# A nanobody against Crl: side chains at the interface

The nanobody covered a surface of the bacterial sigma factor-binding protein Crl where strands, helices and loops came together. Aromatic and aliphatic side chains lay there among glutamates, glutamines and accessible backbone groups.

Target sequence: MSEGVSYKRLLRKFLAIGPYLREEQCREGCYRFDCLSVCVSAKPAPDRREFWGWWLTLEQEERAFTYHYQFGFYDVEGVWQEKALPKKHQDEVERTLNQFYERLSALLGDLECQLIPAEHLAQERVITAA

Starting nanobody: EVQVVESGGGLVQPGGSLRLSCAASGFPSSSKILSMGWYRQAPGNQHERVAIITIDGYASYPDSVKGRFTISRDNAKNTGYLQMNSLKSEDTAVYYCAAITSPLLSYAYWGQGTQVTVSS

Computed backbone of the complex, before any changes:
Amino acid sequence: MSEGVSYKRLLRKFLAIGPYLREEQCREGCYRFDCLSVCVSAKPAPDRREFWGWWLTLEQEERAFTYHYQFGFYDVEGVWQEKALPKKHQDEVERTLNQFYERLSALLGDLECQLIPAEHLAQERVITAA
Amino acid sequence: EVQVVESGGGLVQPGGSLRLSCAASGFPSSSKILSMGWYRQAPGNQHERVAIITIDGYASYPDSVKGRFTISRDNAKNTGYLQMNSLKSEDTAVYYCAAITSPLLSYAYWGQGTQVTVSS
Repeated sequence: MSEGVSYKRLLRKFLAIGPYLREEQCREGCYRFDCLSVCVSAKPAPDRREFWGWWLTLEQEERAFTYHYQFGFYDVEGVWQEKALPKKHQDEVERTLNQFYERLSALLGDLECQLIPAEHLAQERVITAA
Repeated sequence: EVQVVESGGGLVQPGGSLRLSCAASGFPSSSKILSMGWYRQAPGNQHERVAIITIDGYASYPDSVKGRFTISRDNAKNTGYLQMNSLKSEDTAVYYCAAITSPLLSYAYWGQGTQVTVSS
């Protein structure tokens, strides 16, 4: 049993930080969020629109939450496609993820919980430092 | 001119100890190092994270090094440390420090690595 915060209490708190939580895809210790950051075209009917965005999962161990995320695209059928963001949308999609992270981090900090990145996120990027 | 520089690697016998240092400098004043991580890579293998420490001092380790490795950081100096005890031959690898400034990891800064060799 994880110490501290119950599953139902966490769900209520996660719902309160914004319209990100996908409650149907959550289970104890594993939480799913996403964001439809940029609409490709408003011309189609609302249920036929496509979006650039992200999903993020949290995996809980006691009072530590490990996050993993992916950028991509929800197609006209609502199916997720992992895809590099177009340059013209990168700033806005990244902004929405950063905004969510700030809210999530503040919430978890108030609960005396830690938020850390999944190990393999760093393995997907290499930045040469001087 | 951001710099992340590892030091403290070397050759050590099994059961020995090493202390790695990670000096991070040149960051814009608006940037904070949210987490510091230590990763290692042996030839033919993918990178493995062996330790991570948050700005608040929470540390996490995989089972392969838990109890033997200790990560710490000095936030005032933007410096991290990895104390490695009871070293085994399987710990032989190049060790890299990562300074993580954003959840996107696109703001992670990596050092060039320091070799750790555990051999008789």

Numbering is sequential along each chain and follows no antibody scheme. All structures and outcomes described here were computed, and none was measured in an experiment.

At the start, the binder's CDR3 residues P103, L104 and L105 lay against target residues that included Y67, Y69, Y101 and L121. In CDR2, I52, T54 and Y58 covered target P117, Q114 and A64, while framework residues followed the target from P117 to I127. Each design was made from the best one so far, called the template, and compared with it.

## A108V

After A108V, the predicted affinity for Crl was far lower. In the binder's CDR3, A108 had made no lasting target contact, and the valine variant could not be placed reliably. The contacts did not explain the loss, although a branched side chain may have disturbed the base of the loop. Alanine was kept.

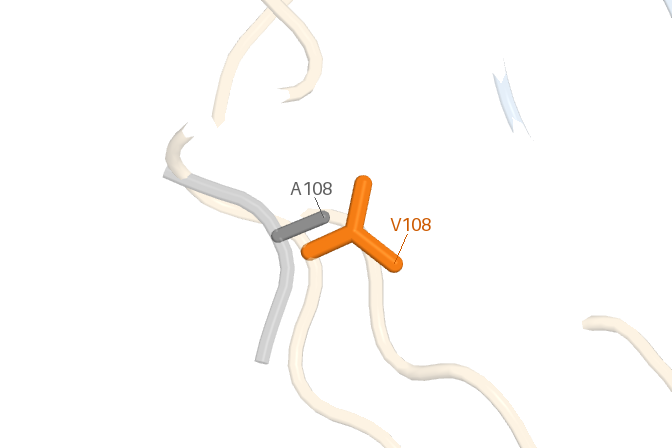
A108V, with the old side chain gray and the new one orange; target residues, blue in other close-ups, were too distant to draw. Each close-up shows one of several predicted models, with close polar atoms joined by dashes; the description keeps to bonds found in a majority of the models.

## L105I

Relative to the template, L105I made the modelled interaction far stronger. Leucine at this CDR3 position had rested on target L121 and A122. Isoleucine lay against P117 and L121, and its backbone formed a hydrogen bond to target Y69. Binder P103 and Y107 also gained packing against target N98 and E94, respectively. Moving the side-chain branch closer to the backbone apparently reseated the loop. This design became the template.

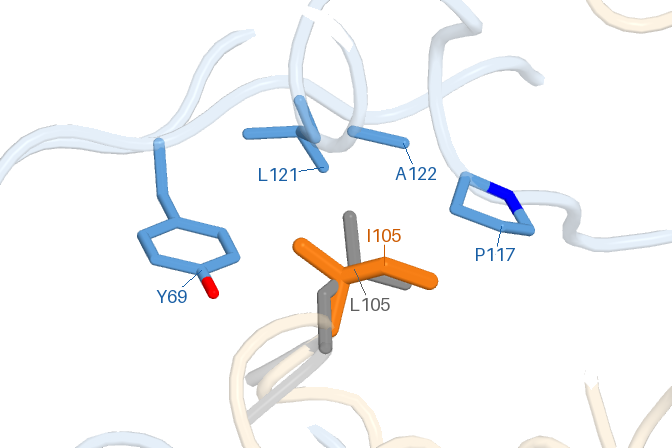
L105I beside target Y69, P117, L121 and A122.

## I105P

In the prediction, I105P appeared highly detrimental to binding. Proline left target P117 and L121 for Y69, F71 and E94, and the backbone hydrogen bond to Y69 disappeared. Binder H47 lost its bonds to the backbone of target A122 and Q123, as did binder P103 its bond to target Y67. Proline restricts the backbone and lacks an amide hydrogen, which in this template may have favored a poorer loop placement. Isoleucine stayed.

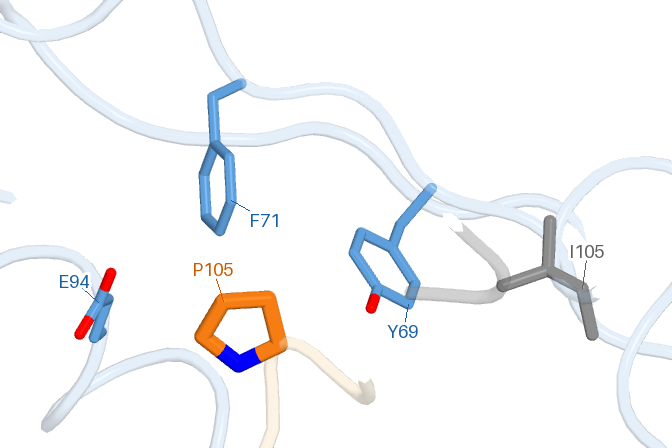
I105P near target Y69, F71 and E94, with the old binder laid onto the new pose.

## T54N

Carrying T54N, the binder was predicted to bind far worse than the template. T54 in CDR2 had formed a hydrogen bond with target Q114, whereas the asparagine variant gave no trustworthy arrangement of the complex. Asparagine can also form hydrogen bonds, so its different reach and shape may have been the difficulty. The mutation was dropped.

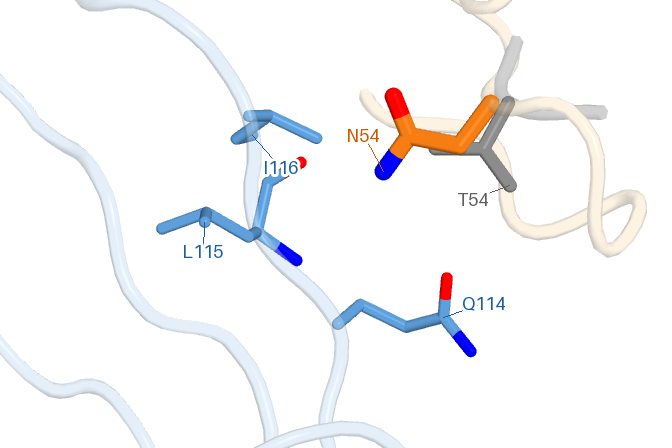
T54N laid onto the earlier design's pose, beside target Q114, L115 and I116.

## S60K

After S60K, the computed affinity was higher. The short serine in CDR2 had only grazed target I116. Lysine lay along I116 and formed a salt bridge with target E61, a pairing that suits a hydrocarbon stem with a charged tip. These gains presumably outweighed the loss of packing between binder P103 and target Y67. K60 joined I105 in the template.

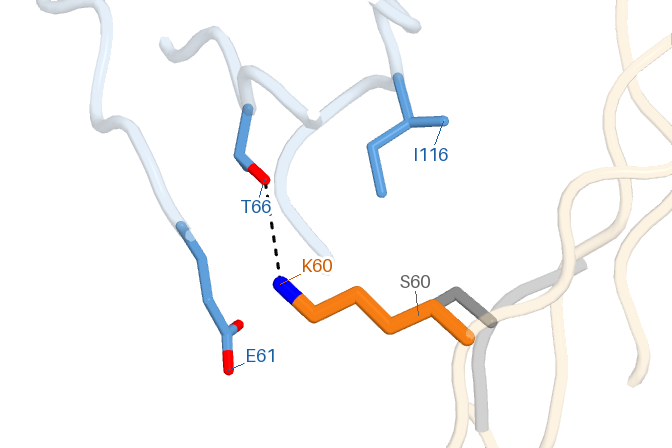
S60K with target E61, T66 and I116.

## Y58D

Relative to the template, Y58D made the predicted interaction much weaker. The CDR2 tyrosine had covered target A64 and Q114, but aspartate reached only Q114. Exchanging a broad ring for a small charged group probably removed useful packing and raised the cost of shedding water. Tyrosine was retained.

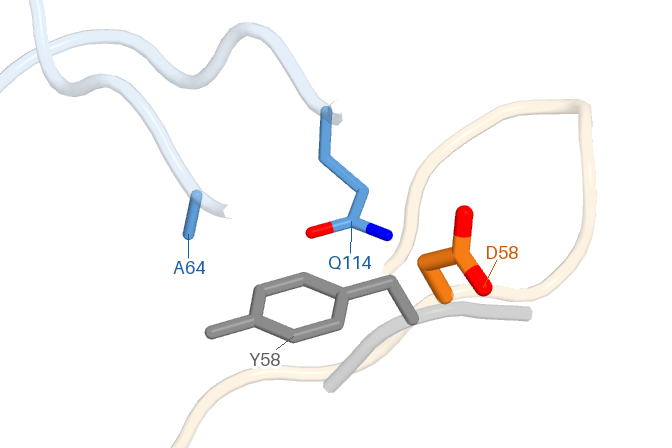
Y58D beside target A64 and Q114.

## I52F

I52F appeared strongly detrimental to modelled binding. Isoleucine in CDR2 had touched target P117. Phenylalanine touched both I116 and P117, and binder I105 also picked up contact with P117. These added contacts did not account for the result, though the ring may have been too bulky to fit without strain. The template was unchanged.

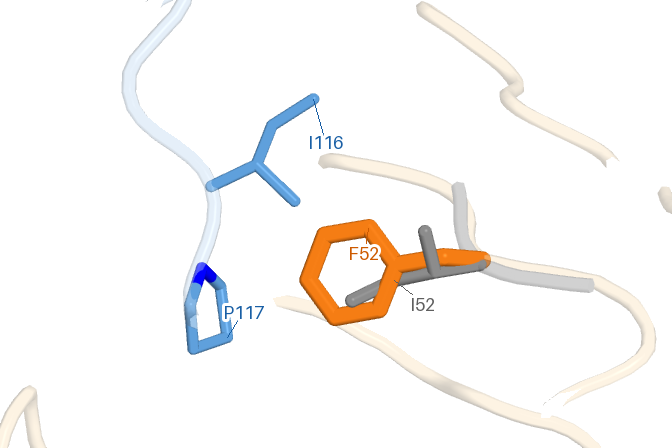
I52F against target I116 and P117.

## S35Y/I105P

Carrying S35Y/I105P, the binder was expected to bind better than the template. S35 in CDR1 had lacked a steady partner. Tyrosine reached across to target L115, I116 and P117, forming hydrogen bonds with Y101 and the L115 backbone. In CDR3, proline gave up isoleucine's backbone bond to target Y69 but nestled against Y69, P117, L121 and A122. Binder Y107 gained a hydrogen bond to target Q90.

Proline alone had fared badly in an earlier template, so its effect seemed to depend on its surroundings. The new tyrosine may have steadied the pose, but it was not tested separately. Both mutations were carried forward.

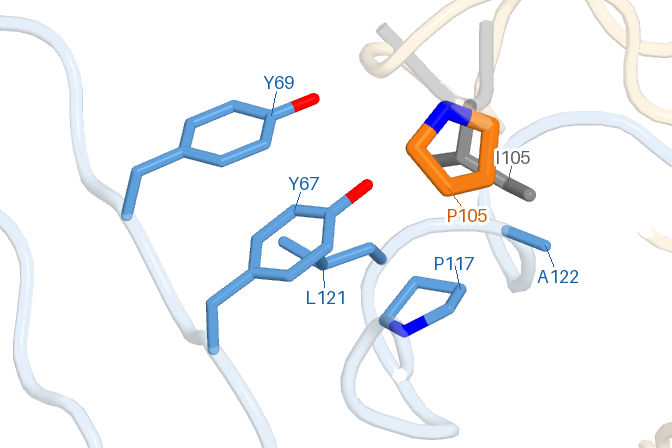
I105P among target Y67, Y69, P117, L121 and A122.

## Y35N/Y109F

After Y35N/Y109F, the predicted affinity was far lower. Asparagine in CDR1 kept only the contact with target P117, losing the tyrosine's hydrogen bonds and wider packing. In CDR3, F109 touched target I127, where Y109 had made no steady contact.

The pose also shifted. Binder Y39 traded packing on target A122 for a bond to the E119 backbone, binder L104 gained target N98 and Y101, and binder P103 lost target Y67 and N98. Removal of the Y35 ring was a plausible cause, although the paired change could not establish it. Neither mutation was kept.

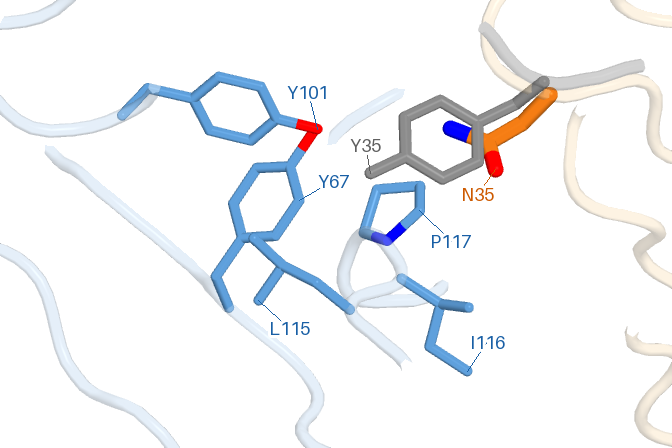
Y35N with target Y67, Y101, L115, I116 and P117.

## T54S/P105Y

Relative to the template, T54S/P105Y made the computed interaction weaker. Serine in CDR2 lost the threonine's hydrogen bond to target Q114 and merely brushed Q114 and I116. Tyrosine in CDR3 preserved the contacts with target P117, L121 and A122, but not Y69. Although binder P103 gained packing on target Y67, the salt bridge from binder K60 to target E61 broke, and binder Y107 parted from target Q90 and E94. Either mutation could have contributed, and both were set aside.

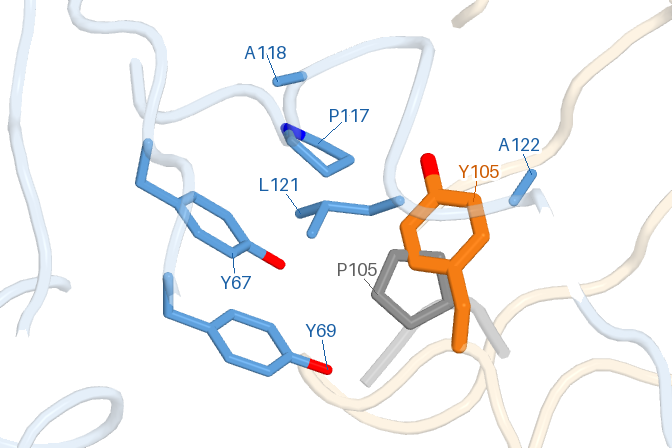
P105Y near target Y67, Y69, P117, A118, L121 and A122.

## P103V

P103V appeared detrimental to predicted binding. Valine kept the CDR3 proline's packing on target N98 and Y101 and added packing on Y67, but its backbone hydrogen bond went to Y69 instead of Y67. Binder Y107 lost its bond to target Q90. The proline ring may have held the loop in a more favorable shape, and it remained in the template.

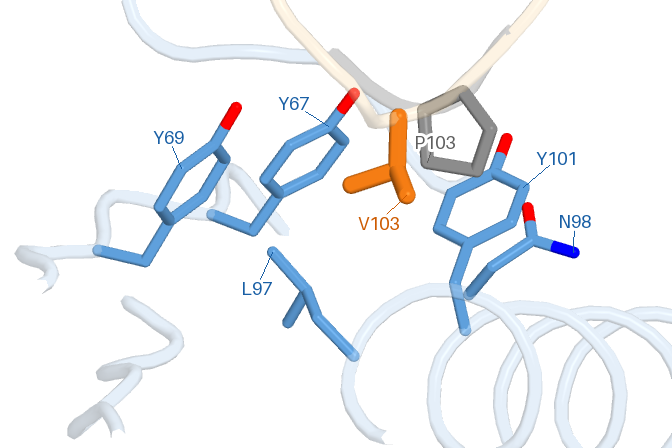
P103V among target Y67, Y69, L97, N98 and Y101.

## L104K/S106T

Carrying L104K/S106T in CDR3, the binder bound worse than the template in the model. Leucine had lain against target Y69, E94 and L97. Lysine touched Y69 and F71 and formed a salt bridge with E94, but left L97. Threonine lost the backbone hydrogen bond that S106 had made to target R125 and only skimmed L121 and E124. The bond from binder Y107 to target Q90 also went. The new charge pair apparently did not offset these losses, and the template stood.

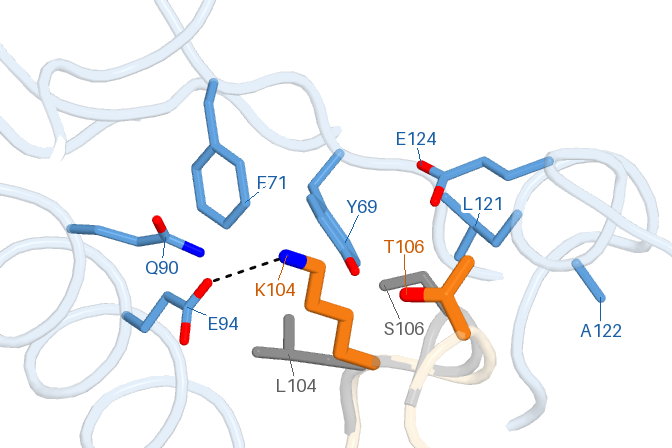
L104K/S106T with target Y69, F71, Q90, E94, L121, A122 and E124.

## L104R

After L104R, the predicted affinity was about the same. Arginine replaced the CDR3 leucine's packing on target Y69, E94 and L97 with packing on F71 and salt bridges to E94 and E124. Charge pairing seemed roughly to balance the lost nonpolar contact at a site that offered both kinds of partner. Leucine was kept.

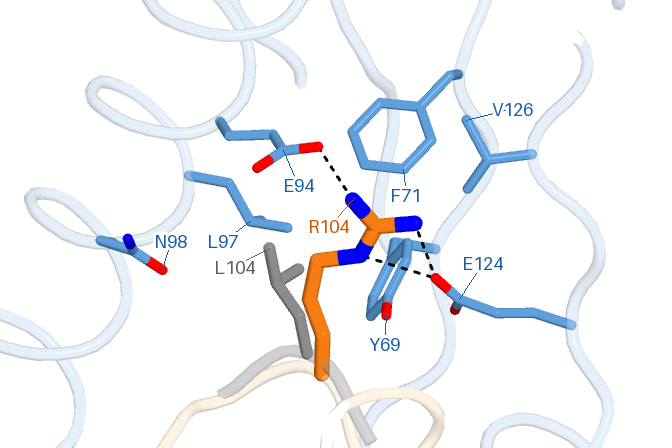
L104R near target Y69, F71, E94, L97, N98, E124 and V126.

## P103W/L104M

Relative to the template, P103W/L104M made the modelled interaction weaker. In CDR3, tryptophan kept the backbone bond to target Y67, spread over Y67, Y69, L97, N98 and Y101, and added a hydrogen bond to N98. Methionine, however, retained only Y69 of the leucine's partners. Binder L34 lost its packing on target Y101, binder Y35 its bond to that residue, and binder Y107 its bond to target Q90. The large indole may have gained contact at its neighbors' expense, but its effect was not isolated. Neither mutation was adopted.

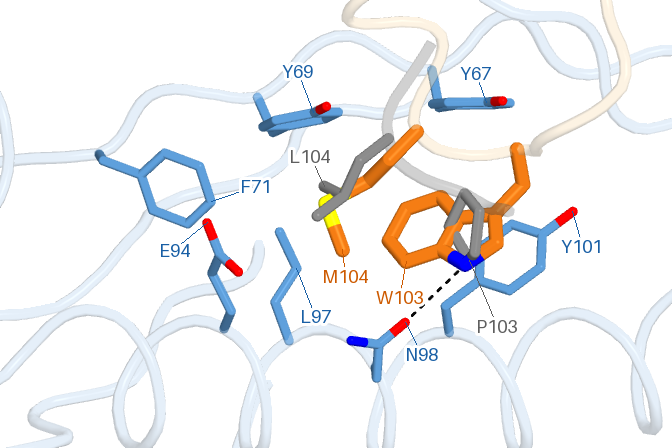
P103W/L104M among target Y67, Y69, F71, E94, L97, N98 and Y101.

## Y109H

Y109H appeared largely inconsequential for predicted binding. Neither tyrosine nor histidine at this CDR3 position made lasting contact with Crl, and tyrosine stayed. This tolerance supported, without proving, the view that Y35N had been the costly half of Y35N/Y109F.

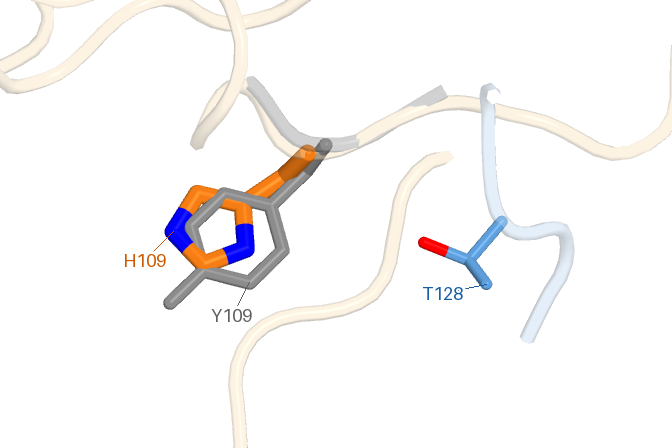
Y109H near target T128.

## The best design: S35Y/S60K/L105P

The best design overall was the template established by S35Y/I105P. It differed from the start by S35Y/S60K/L105P and was predicted to bind far better, with a confidently modelled interface.

Final nanobody: EVQVVESGGGLVQPGGSLRLSCAASGFPSSSKILYMGWYRQAPGNQHERVAIITIDGYAKYPDSVKGRFTISRDNAKNTGYLQMNSLKSEDTAVYYCAAITSPLPSYAYWGQGTQVTVSS

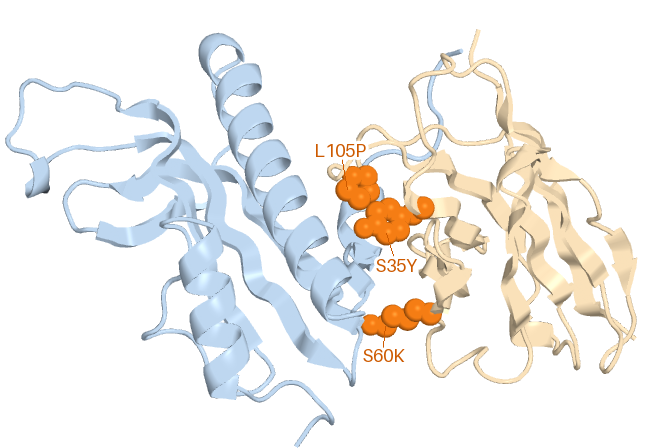
The whole final complex, with Crl pale blue, the binder pale orange and the side chains changed by S35Y/S60K/L105P as orange spheres.

## What Crl asked of a binder

The predictions favored a compact, nonpolar CDR3 segment: P103 against target N98 and Y101, L104 against Y69 and L97, and residue 105 beside P117 and L121. Arginine served about equally at 104, where it reached target glutamates. Isoleucine outperformed leucine at 105, while proline was favored only in a design that also held Y35 and K60.

Around this segment, the preferred binder had a tyrosine at 35 spanning target Y101 and L115 to P117, and a long cationic side chain at 60 reaching target E61. It kept an aliphatic I52 on target P117, a small hydrogen-bonding T54 at Q114 and an aromatic Y58 over A64. Binder S106 and Y107 added hydrogen bonds, and the untested framework residues Y39, H47, R49 and W110 lined the target from P117 to V126.

The predictions disfavored valine at binder positions 103 or 108, phenylalanine at 52, asparagine at 54 and aspartate at 58. Extra contacts alone were a poor guide, since several designs gained them at one residue while losing hydrogen bonds elsewhere.